# An antibody Fv against an Idiomarina STAS domain

The target, a STAS domain from Idiomarina, poses a problem of mixed chemistry. Its helices and adjoining loops set positive and negative charges beside hydrophobic side chains and exposed backbone. A binder must repay the cost of stripping water from the polar groups while fitting closely against the nonpolar ones. All structures and binding outcomes here are computed, not measured.

Target sequence: MLASVKVSDDKTLVFSGSLTRHSVAKLWSQRKSWSVGSETRVDLTDVEVIDTAGVAFLLEILKLVGDGKGPLTCIGASEQLKQIARVSGVESLLSLS

Starting Fv: VH: EVQLVESGGGLVKPGGSLRLSCAASGFTVGSDEMHWVRQAPGKGLEWVSSIESGSGLTYYADSVKGRFTISRDNSGNSLFLQMNSLRVEDTAVYYCAREKLIQSGGRYNFLFDNWGQGTLVTVSS VL: QSVLTQTPSASGTPGQRVTISCSGSRSNIGANGVYWFQQFPGAAPQLLIYRNNIRPSGVPARFSGSKSDTSASLAISGLRSEDEAHYYCAAWDASTNTQVFGGGTKVTVL

The two are predicted to dock like this:
Amino acid sequence: MLASVKVSDDKTLVFSGSLTRHSVAKLWSQRKSWSVGSETRVDLTDVEVIDTAGVAFLLEILKLVGDGKGPLTCIGASEQLKQIARVSGVESLLSLS
Amino acid sequence: EVQLVESGGGLVKPGGSLRLSCAASGFTVGSDEMHWVRQAPGKGLEWVSSIESGSGLTYYADSVKGRFTISRDNSGNSLFLQMNSLRVEDTAVYYCAREKLIQSGGRYNFLFDNWGQGTLVTVSS
Amino acid sequence: QSVLTQTPSASGTPGQRVTISCSGSRSNIGANGVYWFQQFPGAAPQLLIYRNNIRPSGVPARFSGSKSDTSASLAISGLRSEDEAHYYCAAWDASTNTQVFGGGTKVTVL
């Protein structure tokens, strides 16, 4: 499944497929149409795989919508994501559920 | 007040090099996405290159890849375009432009809000 | 050839409505917001519209933008002599990672 992003209800970025070194650049290139705000949430329910580049991508979204102060609300976070966030020391910047 | 002032244009022979500068004031050049856009005499606008805020990732039009390099100096608050292996078709007015992120009504949008006056590059034998 | 296709000219008399079209693809207009710029002779471009239909502060309400699928439109209602200029559409292209422009439309006020 190719990676995709869409905006739901003007405040949720809904991702599908993969958030990896091979996919995040194409998703990032669409950021200029997102028009989301400081209350932005990220929905990862349909994300099948994520790596350390995917976590870095989520932190770039945090900078875009929250001035980097966090946390960025991420719903549908996989155990893989939670493990990478813990090992990388960025749990305080991402509210994973 | 935001200002962008380009300099470094001039007459150069094909195969030569030239370095354009864009002095920024009223904002920090690294905080926004910065662009070079050119316009050949009597022609339309052609995007050349950009550099992202923060990360500094760079992008280039196919017509200039491998020949032109965009860079910035945050301490000197300036944007640059190093132009090598110049060709006659690179003859144009070169504009520096800012694309900033704004927040309005709880939403973030990108907009091109400021352009410089342009600097003329003529590539001719 | 510009990546976005604009008609090269449009004209009207004062008070009329003029519409400028801009045709692109799924990777540019279909994926990212559309800009419109106005350029007077000898001057740098100025932003008229961003994100398809939003006017920055100071742009008169007679300028309006819209987007449908992979095409965009700029409308000038109540045309005035001061609207005589070149108009360019632009969008980021997500497949090539480039900013793409239309070839421009010269608007003439008769």

Numbering is sequential along each chain. Binder residues are marked VH or VL, and unmarked residues belong to the target. Each variant is compared with the template, the best design up to that point.

## 1. VH Asn109 and VL Arg51

Tyrosine in place of VH Asn109 comes with isoleucine in place of VL Arg51. Both original residues hydrogen-bond to Ser35. This variant is predicted to bind more weakly than the template and is set aside. Its pose is uncertain, but losing polar partners for the serine is a plausible cause.

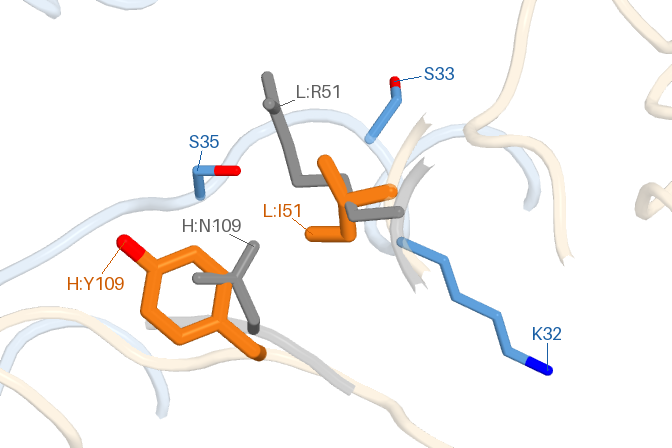
Tyrosine at VH 109 and isoleucine at VL 51 near Lys32, Ser33 and Ser35, with old side chains gray, new ones orange and target residues blue. Only one of the repeated predictions is pictured each time, with dashes for its possible hydrogen bonds; only those that persist from model to model count as bonds in the text.

## 2. VH Leu101 and Phe110

Threonine goes in place of VH Leu101, which lies against Leu64, and leucine in place of VH Phe110, which touches Arg31, Lys32 and Leu64. Predicted affinity is much lower. No reliable pose emerges; both replacements are smaller and may leave this surface poorly covered.

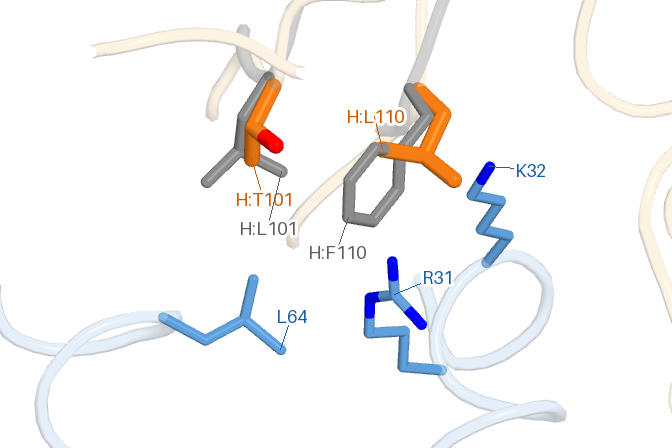
Threonine at VH 101 and leucine at VH 110, laid onto the template's pose, with Arg31, Lys32 and Leu64.

## 3. VH Gln103 and VL Asn97

Lysine in place of VH Gln103, which has no steady contact, accompanies isoleucine in place of VL Asn97, which grazes Ser29. The variant is expected to gain affinity and becomes the template. The isoleucine packs against Ser29, the lysine finds no regular partner, and VH Tyr108 trades Ser38 for Leu64. Closer packing may explain the gain, though neither mutation is tested alone.

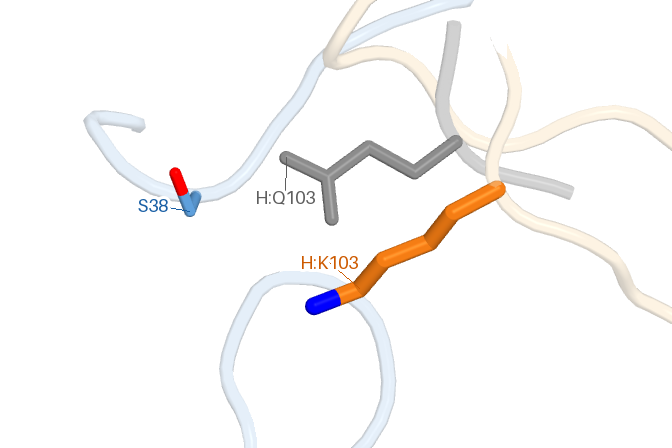
Lysine in place of VH Gln103, with Ser38.

## 4. VH Phe110

Glutamine goes in place of VH Phe110, which in this template rests on Lys32. The mutation is predicted to make the binder far less potent. No dependable pose results, but a flexible amide probably covers the lysine's hydrocarbon stem less well than a ring does.

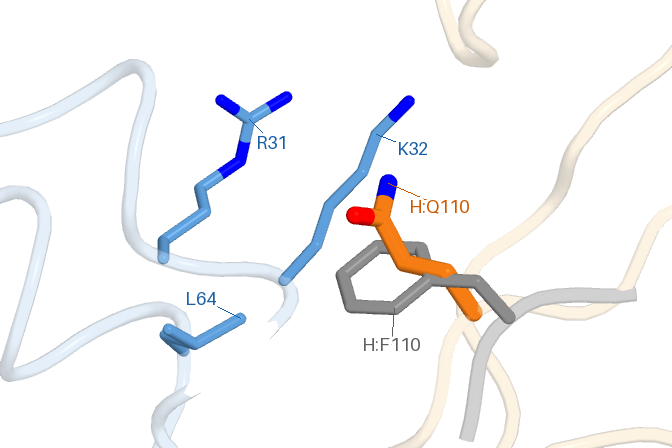
Glutamine in place of VH Phe110, with Arg31, Lys32 and Leu64.

## 5. VH Glu99

Here arginine is examined in place of VH Glu99, a salt-bridge partner of Lys32. Modelled binding is greatly diminished. The pose is unresolved, and the likely reason is that attraction to the lysine becomes repulsion.

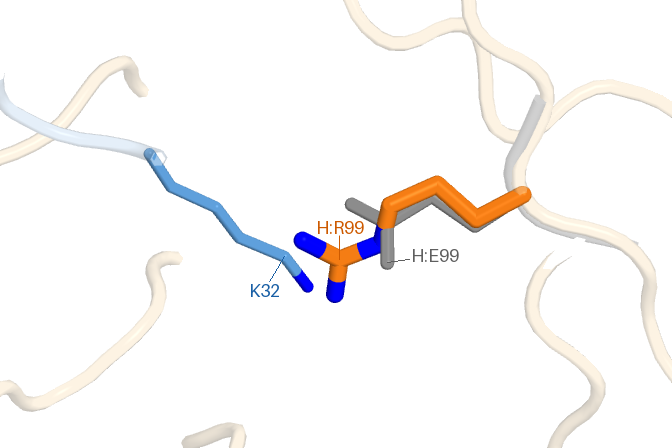
Arginine in place of VH Glu99, laid onto the template's pose, with Lys32.

## 6. VH Val29 and Glu99

Isoleucine in place of VH Val29, which makes no lasting contact, joins aspartate in place of VH Glu99, which pairs with Lys32. They make for a worse binder in the prediction, with no trustworthy pose. Aspartate keeps the charge but may be too short for the salt bridge; the isoleucine could also contribute.

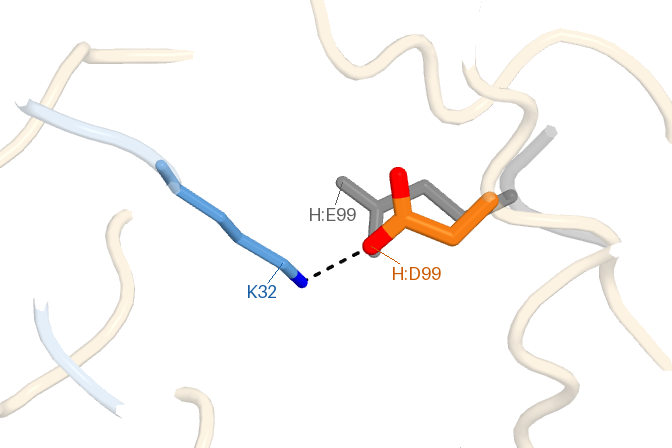
Aspartate in place of VH Glu99, with Lys32.

## 7. VH Phe110

Leucine in place of VH Phe110, the ring against Lys32, is now evaluated alone. This variant is predicted to bind far more weakly and has no settled pose. The mutation could therefore account for the loss in variant 2, and hydrophobicity alone seems insufficient here.

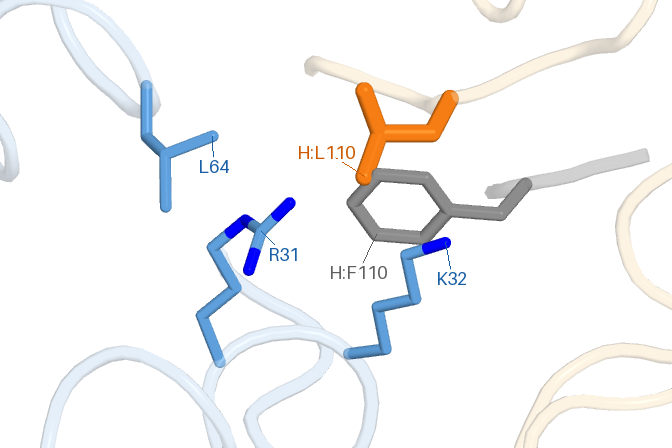
Leucine in place of VH Phe110, with Arg31, Lys32 and Leu64.

## 8. VH Tyr108 and VL Arg51

Phenylalanine goes in place of VH Tyr108, and lysine in place of VL Arg51, which now only brushes Ser35. The tyrosine touches Val36, Leu64 and Val65 and forms a backbone hydrogen bond with Val36. Computed affinity is lower. Phenylalanine retains only Leu64, while the new lysine still brushes Ser35. A new salt bridge from VH Lys103 to Asp67 apparently does not compensate.

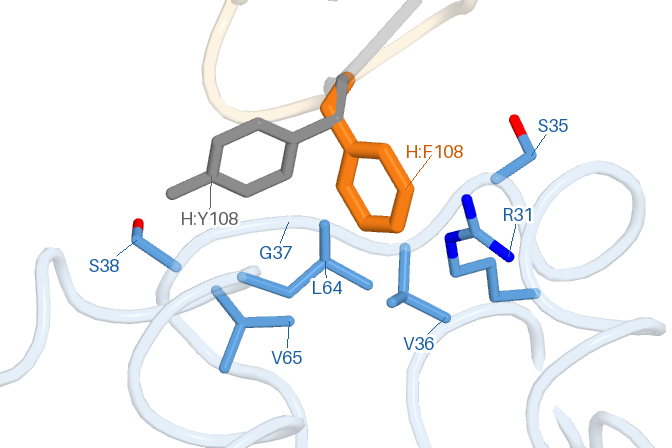
Phenylalanine in place of VH Tyr108, with Arg31, Ser35 to Ser38, Leu64 and Val65.

## 9. VH Tyr108 and VL Ala31

Leucine in place of VH Tyr108, which meets Val36, Leu64 and Val65, is paired with serine in place of VL Ala31, which skims Ser33. The variant is expected to lose affinity. The serine still skims Ser33. Leucine keeps Val36 and Leu64 but loses Val65 and the backbone bond, and VH Leu101 leaves Leu64. With variant 8, this suggests that tyrosine seats the loop better, although both variants carry another mutation.

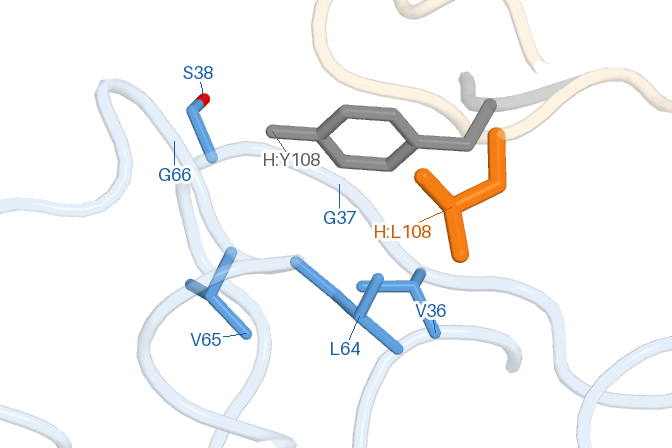
Leucine in place of VH Tyr108, with Val36 to Ser38 and Leu64 to Gly66.

## 10. VH Glu52 and VL Thr96

Valine goes in place of VH Glu52, which hydrogen-bonds to Trp28 and forms a salt bridge with Arg31. Tyrosine goes in place of VL Thr96, which has no steady contact. The pair is predicted to make the binder more potent, and both enter the template.

Valine packs against Trp28, VH Leu57 reaches Ala25 and Trp28, and VH Ser55 meets Glu60. The new tyrosine finds no consistent partner, and VH Tyr108 gives up Val65 and its backbone bond to Val36. Nonpolar cover for Trp28 may be worth more than the lost salt bridge.

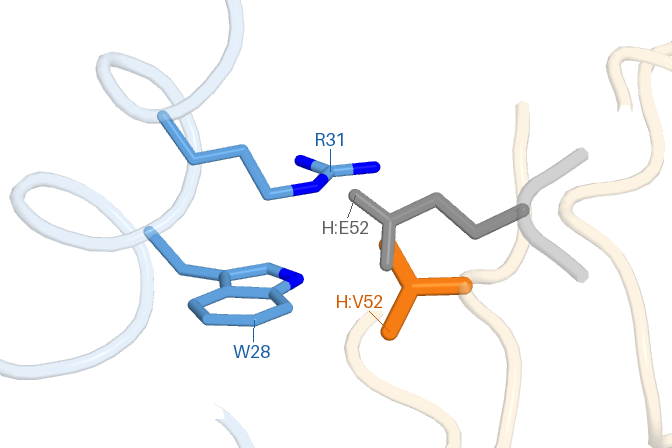
Valine in place of VH Glu52, with Trp28 and Arg31.

## 11. VH Phe110

Methionine is examined in place of VH Phe110, now lying against Arg31 and Lys32. Predicted binding is sharply reduced, and the pose is doubtful. Methionine is similar in bulk but lacks the flat aromatic face that can attract neighboring cations, which may be what counts.

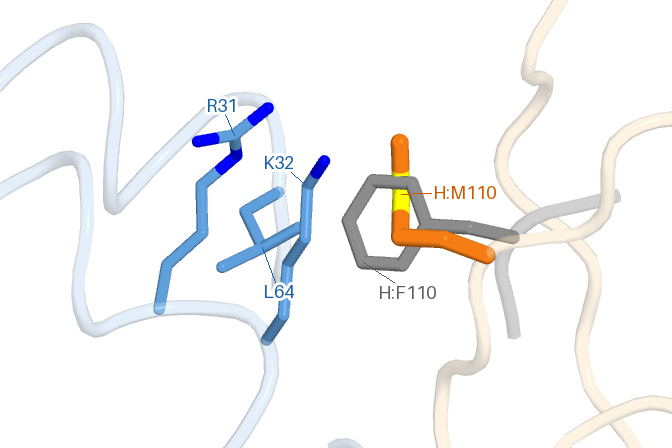
Methionine in place of VH Phe110, with Arg31, Lys32 and Leu64.

## 12. VH Val52 and Ser55

Glutamate in place of VH Val52, which covers Trp28, comes with glycine in place of VH Ser55, which touches Glu60. Together they make for a much worse binder in the model. Glutamate only grazes Trp28 and Arg31, and glycine loses Glu60. VH Leu57 leaves Ala25 and Trp28, and VH Tyr59 loses its bond to the Ala25 backbone, although VH Tyr108 regains Val65. The CDR-H2 loop seems to loosen as a whole.

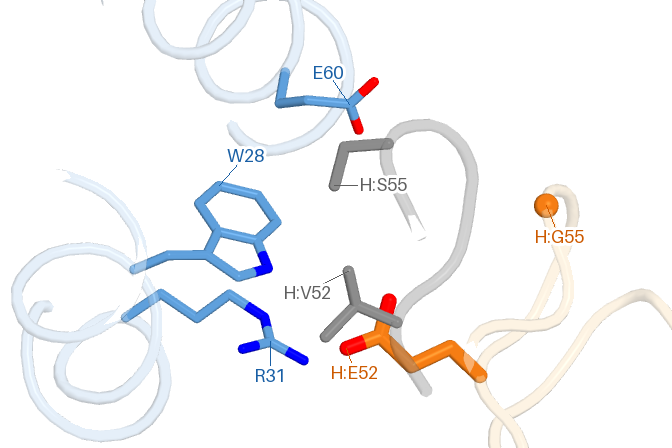
Glutamate at VH 52 and glycine at VH 55, with Trp28, Arg31 and Glu60.

## 13. VH Leu57

Tyrosine is evaluated in place of VH Leu57, which packs against Ala25 and Trp28. This variant is predicted to bind far more strongly and becomes the template. The ring keeps those contacts and extends to Val24, while VH Ser55 gains a hydrogen bond to Glu60. The broader side chain probably covers the hydrophobic patch more fully and steadies the loop.

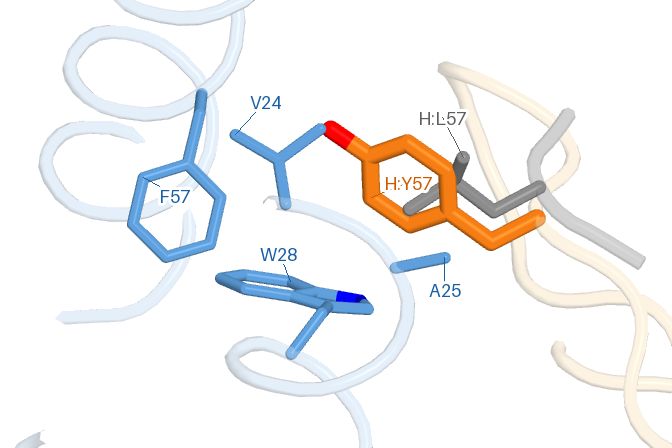
Tyrosine in place of VH Leu57, with Val24, Ala25, Trp28 and Phe57.

## 14. VH Glu33 and Gly106

Lysine goes in place of VH Glu33, which forms salt bridges with Arg31 and Lys32, and phenylalanine in place of VH Gly106, whose backbone bonds to that of Ser38. Predicted affinity is far lower, with no credible pose. Charge repulsion, crowding of the loop, or both could be responsible.

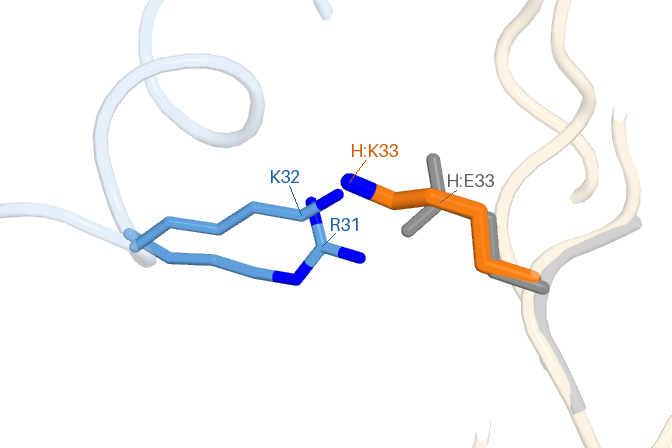
Lysine in place of VH Glu33, laid onto the template's pose, with Arg31 and Lys32.

## 15. VH Tyr57 and VL Asn32

Histidine in place of VH Tyr57, which spans Val24, Ala25 and Trp28, accompanies aspartate in place of VL Asn32, which touches Ser33 and bonds to its backbone. A large loss of affinity is expected. Aspartate adds a hydrogen bond to Ser33, but histidine misses Val24 and VH Ser55 parts from Glu60. The smaller, more polar ring is the likelier cause.

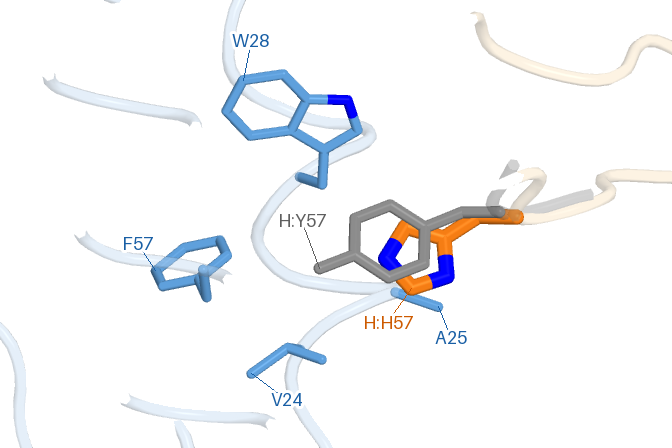
Histidine in place of VH Tyr57, with Val24, Ala25, Trp28 and Phe57.

## 16. VH Val52 and Tyr57

Tyrosine goes in place of VH Val52, beside Trp28, and leucine in place of VH Tyr57, over Val24, Ala25 and Trp28. The pair is predicted to leave the binder much less potent. The new tyrosine touches Trp28 and Ser29, but leucine scarcely reaches Ala25. VH Ser55 loses a bond to Glu60, and VH Tyr59 leaves Ser29. A ring at VH 52 apparently cannot substitute for one at VH 57.

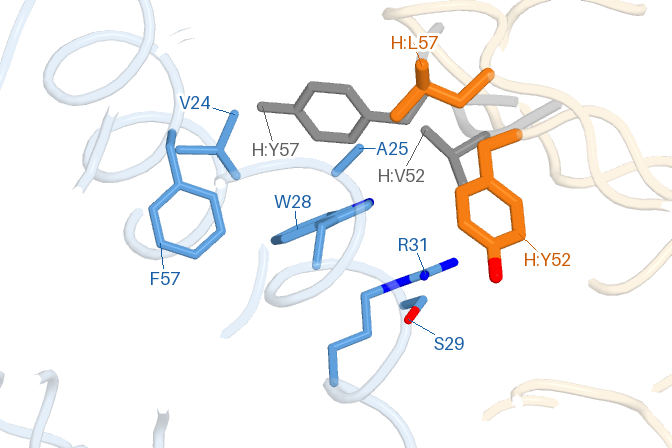
Tyrosine at VH 52 and leucine at VH 57, with Val24, Ala25, Trp28, Ser29, Arg31 and Phe57.

## 17. VH Tyr57 and VL Ile97

Leucine in place of VH Tyr57, which covers Val24, Ala25 and Trp28, is examined with glutamine in place of VL Ile97, now against Lys26. Computed binding is greatly weakened. Glutamine keeps Lys26 and adds Ser29, but leucine loses Val24. Hydrogen bonds from VH Ser55 to Glu60 and from VH Tyr59 to Ser29 also disappear. This largely mirrors variant 13, pointing to the missing ring.

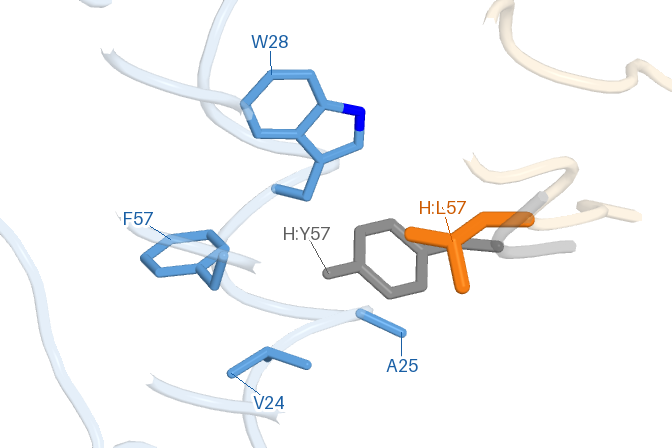
Leucine in place of VH Tyr57, with Val24, Ala25, Trp28 and Phe57.

## 18. VH Phe110

Aspartate goes in place of VH Phe110, which packs against Arg31 and Lys32. It makes for a far worse predicted binder. Aspartate forms a salt bridge with Arg31, and VH Arg107 bonds to Ser35, but VH Lys103 and VH Gly106 lose hydrogen bonds to the target's backbone. Complementary charge seems unable to replace the ring's packing.

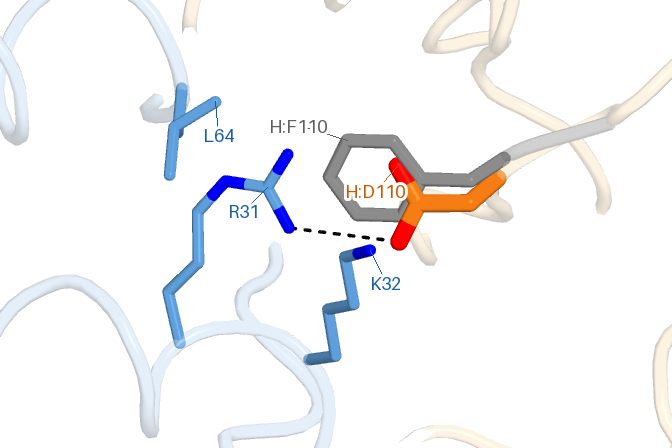
Aspartate in place of VH Phe110, with Arg31, Lys32 and Leu64.

## What the target asks of a binder

The best design is variant 13, with a confidently modelled interface and far stronger predicted binding than the starting Fv. It carries the new residues Val52, Tyr57 and Lys103 in VH, and Tyr96 and Ile97 in VL.

Final Fv: VH: EVQLVESGGGLVKPGGSLRLSCAASGFTVGSDEMHWVRQAPGKGLEWVSSIVSGSGYTYYADSVKGRFTISRDNSGNSLFLQMNSLRVEDTAVYYCAREKLIKSGGRYNFLFDNWGQGTLVTVSS VL: QSVLTQTPSASGTPGQRVTISCSGSRSNIGANGVYWFQQFPGAAPQLLIYRNNIRPSGVPARFSGSKSDTSASLAISGLRSEDEAHYYCAAWDASYITQVFGGGTKVTVL

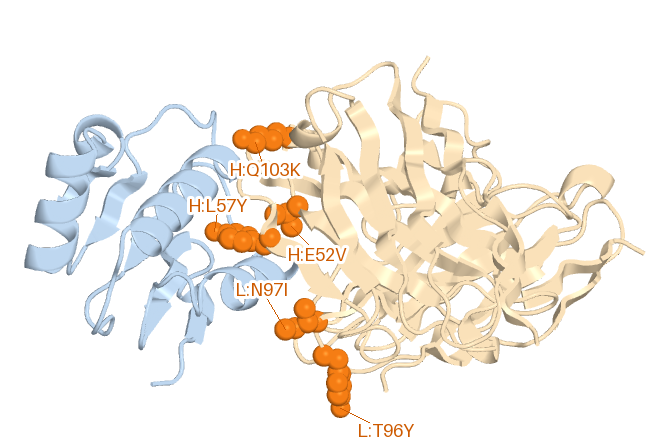
The final complex, with the target pale blue, the binder pale orange and side chains that differ from the start as orange spheres.

On the patch formed by Val24, Ala25 and Trp28, the predictions favor tyrosine at VH 57 and, less certainly, a compact nonpolar valine at VH 52, with VH Ser55 bonding to Glu60 nearby. At Arg31 and Lys32, they favor glutamates at VH 33 and VH 99 alongside phenylalanine at VH 110. VH Tyr108 against Val36 and Leu64, and VL Ile97 against Lys26, also appear useful, though neither is tested alone.

The predictions argue against positive charges facing Arg31 and Lys32, nonaromatic residues at VH 110, and smaller side chains at VH 57. An added salt bridge or hydrogen bond is not expected to help when it comes at the cost of close packing.